Binder design against a DUF397 domain-containing protein

A histidine, set among threonines on a stretch of strands and loops, marks the site in question on a DUF397 domain-containing protein from Pseudonocardiaceae. The starting design is a helical minibinder of 90 residues. All structures and effects on binding described here come from a prediction model, and none from a laboratory measurement.

Target sequence: MSTPKRRAGWRKSTYSDQGNGCVEVDFTSDGVEIRHSKIPDSPVIRFTEAHWSLWLDEVINGDFTNSNGAVIVTTQPNAWTVHDPATAVTLVYDRSEWWSFERGVRDGEFDPKTAVTALS

Starting binder sequence: QSFYEELKSAIKEFKEKDYESDEELFEEIKKFLKDKFDSPKLVSFFTNLYRQYAYMGYSIKEFLSFFLNFQEQYKDIFPAIFFKELLKKQ

The predicted pose of the binder on its target:
């Protein structure tokens, strides 16, 4: 790695508790990655920025139609399962983890064009 | 569809089986998937999904119930989207 351009590593919603699992998000030079903070060697799902933006709209609406181009979300009582059909990778989040992520999304914390961590 | 209905039927049978431990039953399910469908991707998918539910504290029977509900609600998505990837042998 000779020319890193990323400013932040894995981040989580400001609504997440410190001791609980959460959706972690990493902004890379060409996209966005997510994982589960509490799963050892967590699987990683990768998005382009375009797919990410479309998926965040689905997250906010709660209406998962697979129109984002990258993932499918299925829901059970107390479980949100994110499927990447291109790789068969999955991530599972409980209600608290998902709710904290959704709240962060609504606040714009994970928008790829507006890094919420300011340098001054 | 025959694959989808076979998987669903098998999961229902496993859910009703007597077993000594969750891990033992899941090893039986893995063996069944491998023998019946000969798909490393399907086995890997099921294993990864189960492990994440188990890590969250769900029993294997809770996981199987969730999987059945999931399949009933999204069965059109599974055959159309996952069939190619999950049944790949190479």
């Amino acid at each position: 790695m000779s020319t890193p351009k990323r400013r932040a590593g894995w981040r989580k919603s400001t609504y997440s508790d410190q001791g609980n699992g959460c959706v972690e998000v990493d902004f890379t030079s060409d996209g966005v990655e997510i994982r589960h903070s509490k799963i050892p060697d967590s699987p990683v799902i990768r998005f382009t920025e375009a797919h990410w933006s479309l998926w965040l709209d689905e997250v906010i609406n709660g209406d998962f139609t697979n129109s984002n181009g990258a993932v499918i979300v299925t829901t059970q009582p107390n479980a949100w399962t994110v499927h990447d059909p291109a790789t068969a990778v999955t991530l599972v989040y409980d209600r608290s983890e998902w709710w904290s992520f959704e709240r962060g999304v609504r606040d714009g914390e994970f928008d790829p064009k507006t890094a919420v961590t300011a340098l001054s | 569809q025959s694959f989808y209905e076979e998987l669903k039927s098998a999961i229902k049978e496993f859910k009703e089986k007597d077993y000594e431990s969750d891990e033992e039953l899941f090893e039986e399910i893995k063996k069944f998937l491998k023998d019946k469908f000969d798909s490393p991707k399907l086995v890997s998918f099921f294993t990864n999904l189960y492990r994440q539910y188990a890590y969250m504290g769900y029993s294997i029977k809770e996981f199987l119930s969730f999987f059945l509900n999931f399949q009933e609600q999204y069965k059109d998505i599974f055959p159309a989207i996952f069939f190619k990837e999950l049944l790949k042998k190479q």

At the outset, the binder's helix 3 lies against target T90, L91 and V92 and reaches the loop holding target K38 and I39. Helix 4 meets target T74, Q76 and H83, while helix 5 reaches target I72 and P85. Each round makes replacements in the parent sequence, meaning the best design so far, and is compared with it. Residues belong to the binder unless marked as the target's.

1. What follows from F45→Y and F66→W, when F45 in helix 3 rests on target H83 and T90, and F66 in helix 4 lies against target Q76 and P77, with a backbone hydrogen bond to the former? The modelled interaction gets stronger, and this becomes the parent sequence. The binder shifts: Y45 only grazes the target, W66 meets target Q76 and T81, and F78 gains target I72 and H83. The new seating may be what helps, but neither replacement can be credited alone.

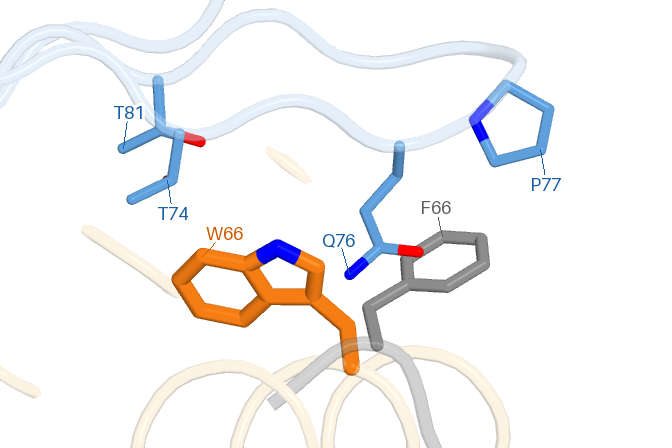
F66→W near target Q76, P77 and T81, with the old side chain gray, the new one orange and target residues blue. Throughout, dashed lines are the polar contacts of just the one model drawn; a bond that most other predictions lack is treated as absent in the text.

2. Neither Y74 in helix 4 nor K89 in helix 5 now holds a steady contact, so do Y74→N and K89→N matter? They do: the variant ranks lower and is dropped. N74 brushes target I72 and T74, N89 stays clear, and target P85 trades F82 for I81. These small changes do not explain the decline.

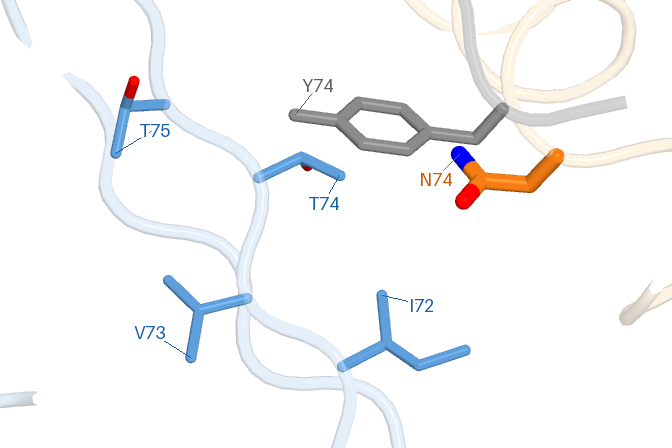
Y74→N beside target I72, T74 and T75.

3. How does the design respond to W66→Q, at a residue resting on target Q76 and T81, plus I81→M, at a helix 5 residue with no lasting contact? The pair is predicted to be tolerated, with about the same rank, and the parent sequence stays. Q66 keeps target Q76, and M81 reaches target P85. A large ring at position 66 seems dispensable, unless the methionine makes up for its loss.

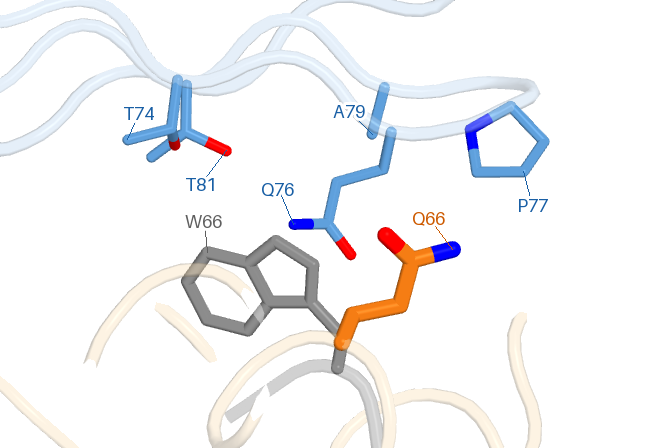
W66→Q with target Q76, A79 and T81.

4. What do Q52→R, Y58→D and E85→G do together? Q52 in helix 3 nestles against target I39, L91 and V92 and hydrogen-bonds to the backbone of target T90 and V92. The loop residue Y58 bonds to the backbone of target N78, and E85 in helix 5 skims target A86 and T87. By the model, the variant is far less likely to bind, and it cannot be placed reliably. Arginine may fit glutamine's backbone bonds poorly, though all three replacements are suspects.

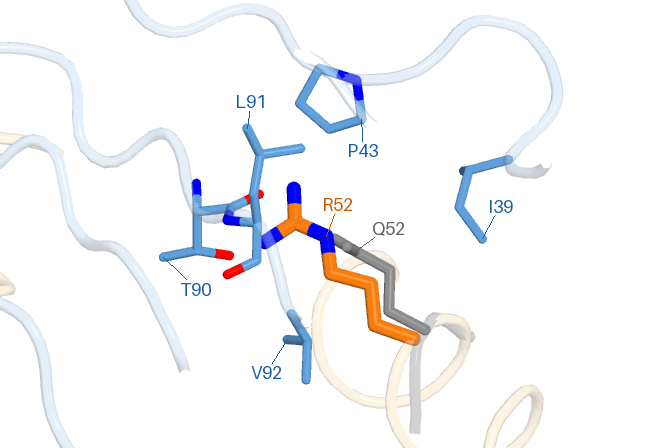
Q52→R, laid onto the parent's pose, with target I39, T90, L91 and V92.

5. In helix 4, W66 rests on target Q76 and T81, N69 just reaches target Q76, and Y74 has no steady partner: what comes of W66→F, N69→D and Y74→N? This design is expected to be a stronger binder and becomes the parent sequence. The backbone of the restored F66 and the new D69 both hydrogen-bond to target Q76, as does Y53, while N74 bonds to target T74. Matching these polar target residues probably helps, though no single replacement is isolated. Y74→N also appears in round 2, so its value may depend on its companions.

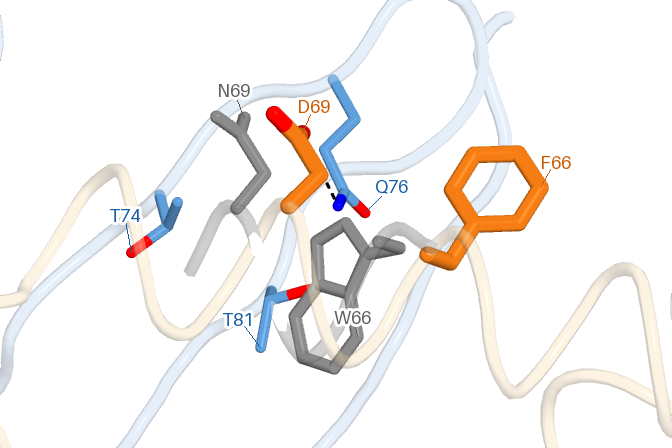
W66→F and N69→D around target T74, Q76 and T81.

6. Suppose Q52→E, Y58→Q and L86→I are combined, where Q52 bonds to the backbone of target T90 and V92, Y58 bonds to target N78, and L86 in helix 5 touches target A88. Where does the variant stand? It ranks far lower, with no dependable placement. Glutamate has glutamine's shape but cannot normally donate a hydrogen bond, a plausible cause that the other replacements leave unproven.

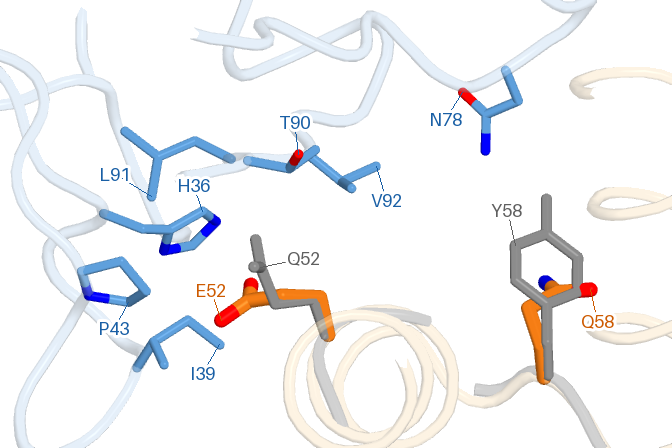
Q52→E and Y58→Q, laid onto the parent's pose, with target N78, T90 and V92.

7. N48 in helix 3 lightly touches target P43 and T90, and E85 lies against target A86, so what is the effect of N48→G with E85→G? The modelled interaction gets much weaker. G48 holds no contact, G85 only skims target T87 and A88, and Y45 no longer lies against target T90. Glycine makes helices more flexible, which may cost more here than the lost side-chain contacts.

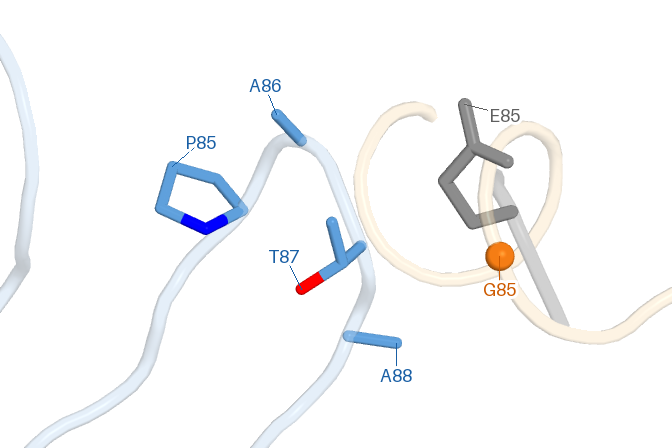
E85→G near target P85, A86, T87 and A88.

8. What about Y45→N, L49→I and K84→R? Y45 now rests on target T90 and hydrogen-bonds to it, L49 in helix 3 touches the same threonine, and K84 in helix 5 is free. The set is predicted to be damaging. I49 keeps its contact and R84 bonds to the backbone of target A86, but N45 merely grazes target A88. Losing the tyrosine's hold may outweigh the new bond.

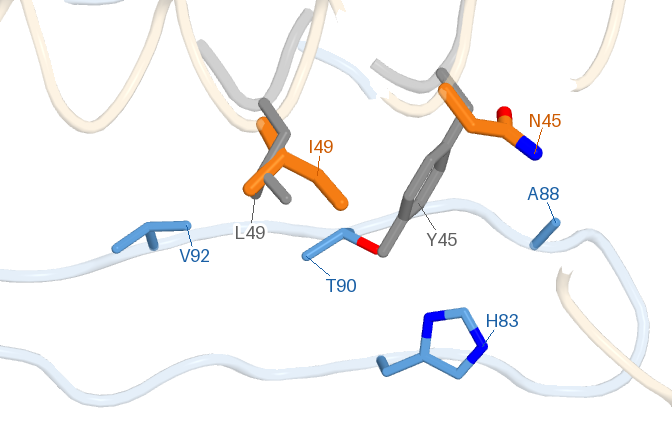
Y45→N and L49→I with target H83, A88 and T90.

9. How does Y45→N fare alone, at the residue that covers and bonds to target T90? It ranks below the parent sequence. Again N45 only brushes target A88, while F70 leaves target T81 and L86 leaves target A88. Asparagine is probably too short to stand in for tyrosine, which could be enough to explain round 8.

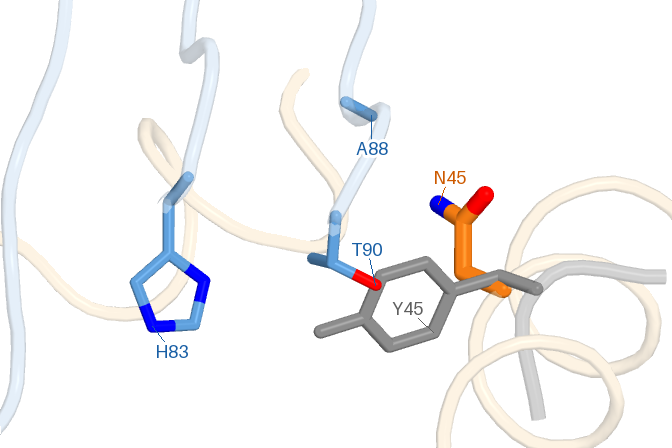
Y45→N facing target H83, A88 and T90.

10. With Y55 in helix 3 lying along target K38 and I39, and I81 on target P85, what do Y55→Q and I81→F bring? The variant is expected to be a much weaker binder. F81 still meets the proline, but Q55 loses the loop, and the bond from D69 to target Q76 goes too. A broad ring likely suits the greasy parts of lysine and isoleucine better than an amide does, although F81 may share the blame.

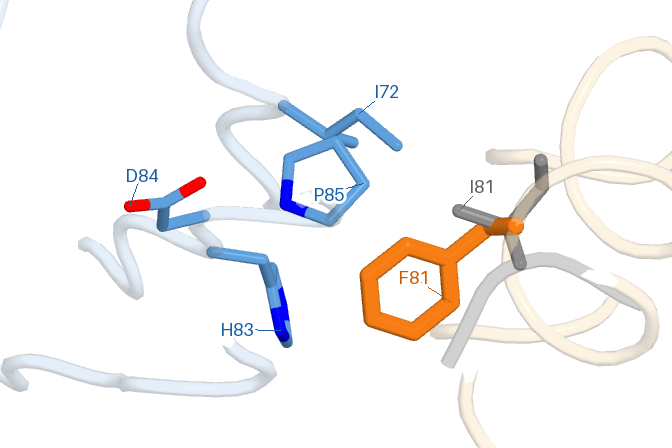
I81→F among target I72, H83 and P85.

11. E85 touches target A86; what happens when E85→D shortens it but keeps its charge? Binding becomes less likely, by the model. D85 has no steady contact, and its neighbors I81, F82 and L86 lose target P85, H83 and A88, respectively. Aspartate favors helices less than glutamate does, so helix 5 may be unsettled, as it may be with glycine here.

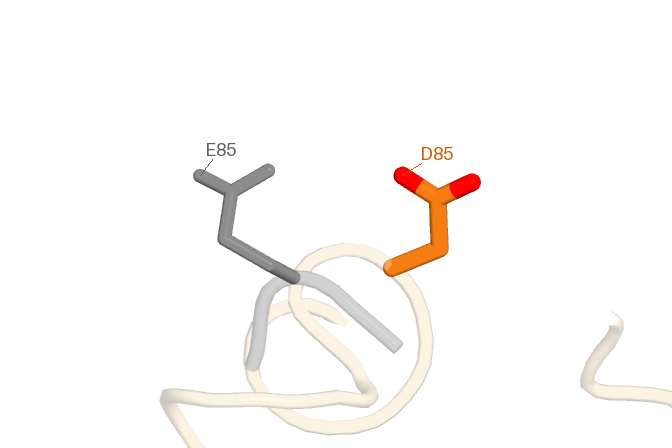
E85→D, with the old binder laid onto the new pose and no target residue close enough to draw.

12. What results from Q52→I, F70→N and N74→Q? Q52 bonds to the backbone of target T90 and V92, F70 in helix 4 covers target T74 and T81, and N74 bonds to target T74. The combination is predicted to be severely damaging, and the model finds no arrangement it trusts. Isoleucine's side chain cannot hydrogen-bond and asparagine offers little nonpolar surface, so both helices may lose their footing.

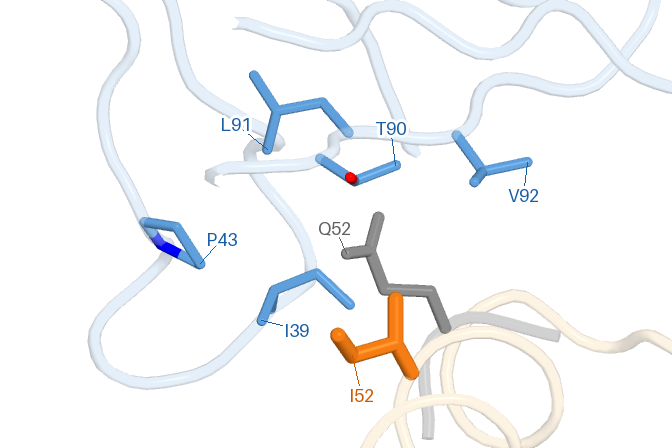
Q52→I with target I39, T90, L91 and V92.

13. Taken singly, what does Q52→K do to the residue that sits by target I39 and L91 and bonds to the backbone of target T90 and V92? The design ranks far lower and has no reliable position on the target. This time the loss belongs to position 52 alone. Glutamine's amide both donates and accepts hydrogen bonds, as an exposed strand edge invites. Lysine, arginine, glutamate and isoleucine all lack that pairing, which would fit every result here.

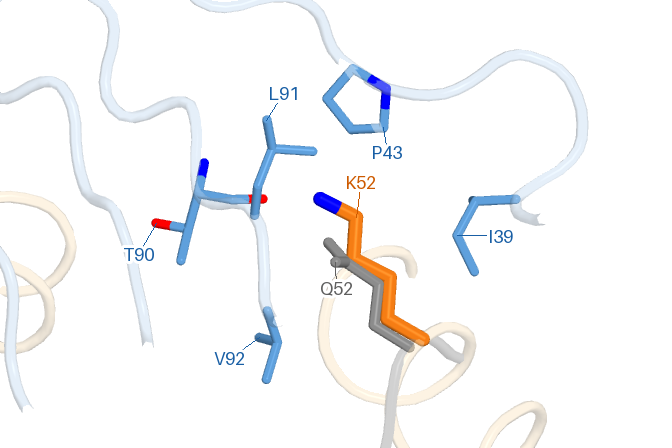
Q52→K, laid onto the parent's pose, beside target T90, L91 and V92.

14. Y45→H puts a smaller polar ring where tyrosine rests on and bonds to target T90: how does it compare? The modelled interaction gets weaker. H45 only grazes target A88, and F82 and L86 lose contacts, although N48 gains a bond to the backbone of target T90. Like asparagine, histidine seems to lack the necessary reach.

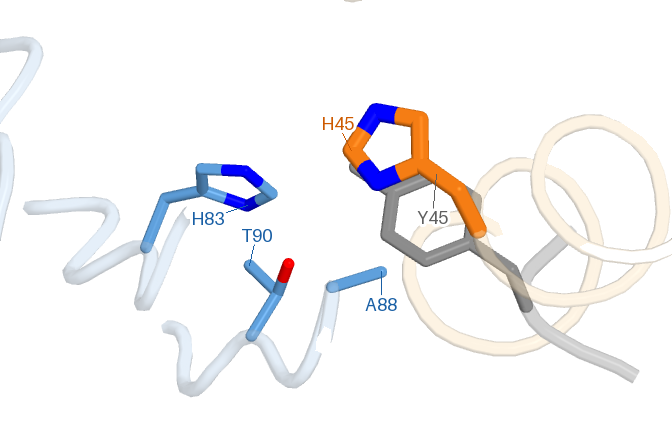
Y45→H near target H83, A88 and T90.

15. Y45 holds target T90, and M56 in helix 3 lies against target V92 and D94, so how do Y45→S and M56→F turn out? A far weaker binder is expected, and its placement is uncertain. Serine is shorter still than the earlier replacements at position 45, and a rigid phenylalanine may not fit where methionine can bend. Their shares cannot be separated.

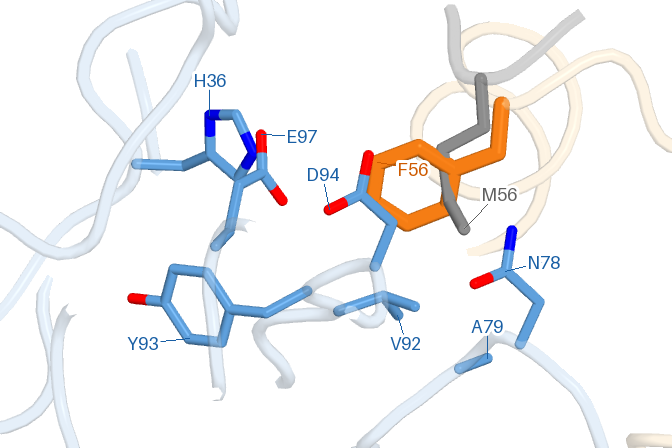
M56→F with target A79, V92 and D94.

16. Where do D69→N and F70→H lead, given that D69 bonds to target Q76 and F70 covers target T74 and T81? They lead to a much lower rank. H70 keeps those contacts, reaches target H83 and bonds to target T74, but N74 loses its own bond there. N69 scarcely reaches target Q76, and Y53 no longer bonds to it. Disruption of this polar network is a likely cause, through either replacement.

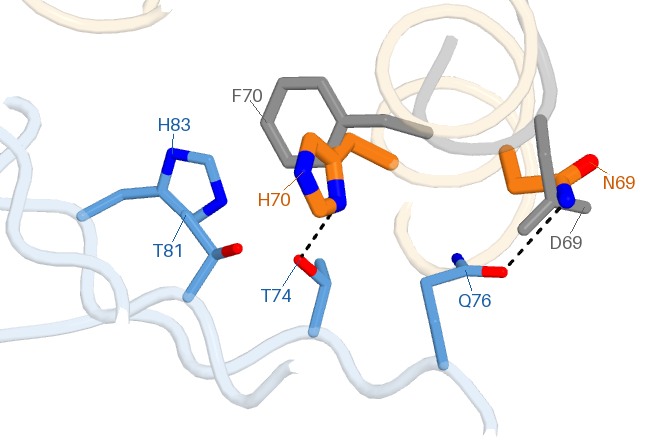
F70→H and D69→N with target T74, Q76, T81 and H83.

17. N48 is in faint contact with target P43 and T90, and F82 in helix 5 rests on target H83; what is the verdict on N48→L with F82→Q? The model makes this variant less likely to bind. L48 only skims target I39 and P43, and Q82 just reaches target P85, while F70 picks up the histidine. Losing a nonpolar side chain from helix 5 may be the cost, but that is not tested alone.

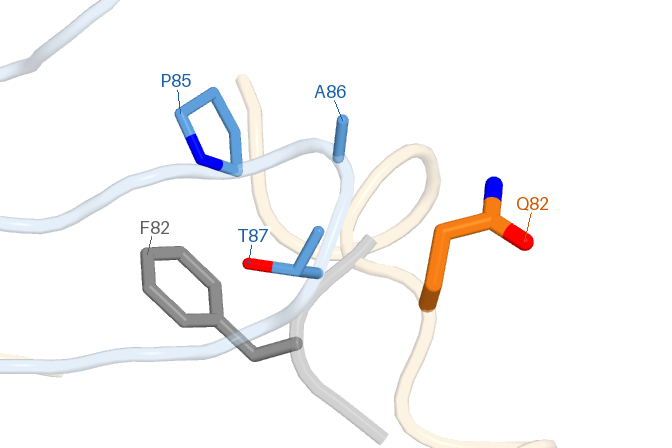
F82→Q near target P85, A86 and T87, with the old binder laid onto the new pose.

18. What changes with F70→L, which replaces the ring over target T74 and T81 with a smaller branched chain? It is predicted to be advantageous and enters the parent sequence. L70 keeps both threonines and adds target Q76. Elsewhere, F78 takes over target H83 from F82, and K41 and F82 meet target A88 in place of L86. Leucine probably fits this patch more snugly while keeping the nonpolar character that asparagine and histidine give up.

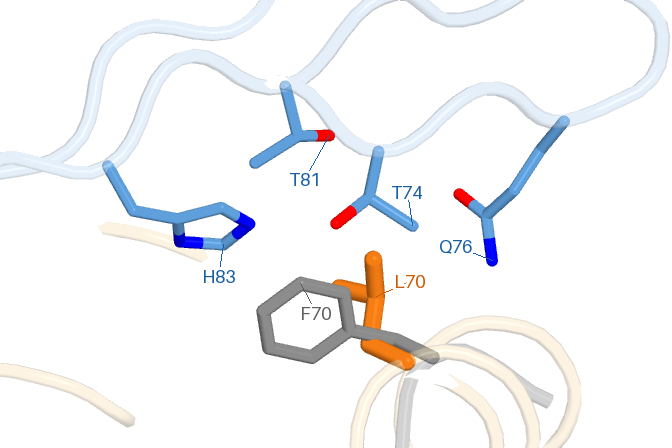
F70→L among target T74, Q76, T81 and H83.

19. How do Y55→Q, Y58→S and Q73→F perform? Y55 lies along target K38 and I39, Y58 brushes target N78, and Q73 in helix 4 touches target T74 and bonds to the backbone of target T75. The variant ranks far lower and cannot be docked with confidence, so the parent sequence stands. Y55→Q echoes round 10, but phenylalanine's inability to make the side-chain bond of Q73 could matter as much.

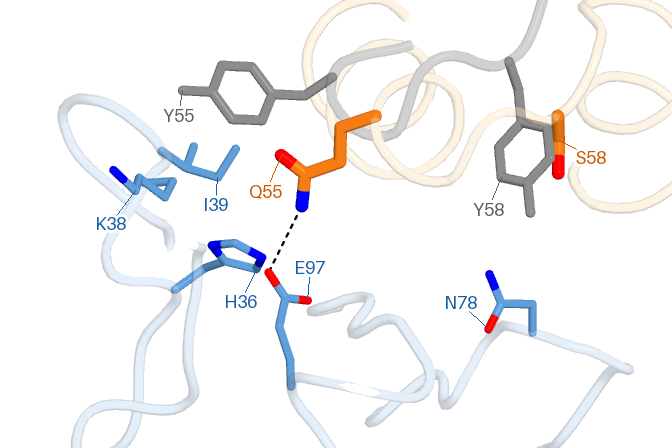
Y55→Q and Y58→S with target K38, I39 and N78.

The best design overall comes from round 18. It carries F45→Y, N69→D, F70→L and Y74→N, with position 66 back at phenylalanine. It ranks far above the start, and its interface is predicted with confidence.

Final binder sequence: QSFYEELKSAIKEFKEKDYESDEELFEEIKKFLKDKFDSPKLVSYFTNLYRQYAYMGYSIKEFLSFFLDLQEQNKDIFPAIFFKELLKKQ

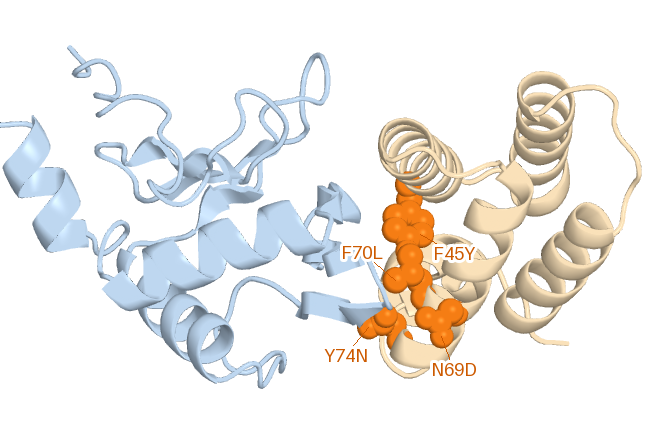
The whole final complex, with the target pale blue, the binder pale orange and side chains that differ from the start as orange spheres.

What does this target want from a binder? In helix 3, the predictions most clearly favor glutamine at position 52, bonding to the backbone of target T90 and V92. Around it, L49 covers target T90, Y53 bonds to target Q76 and T81, Y55 lies along target K38 and I39, and M56 meets target A79 and D94, though none of these four is tested singly. Tyrosine at position 45 is preferred to smaller polar residues, even though it is not among the final design's steady contacts.

In helix 4, the predictions favor leucine at position 70, over target T74, Q76 and T81. It is surrounded by hydrogen-bonding partners for that strand: the backbone of F66, along with D69, Q73 and N74. Beyond it, nonpolar I77, F78, I81 and F82 cover target I72, H83, P85 and A88, and glutamate is preferred to aspartate at position 85.

The predictions argue against replacing Q52 or shortening Y45 or E85. On the less direct evidence of combined replacements, they also discourage glycine in the contacting helices, polar residues at positions 70 and 82, and giving up the ring of Y55.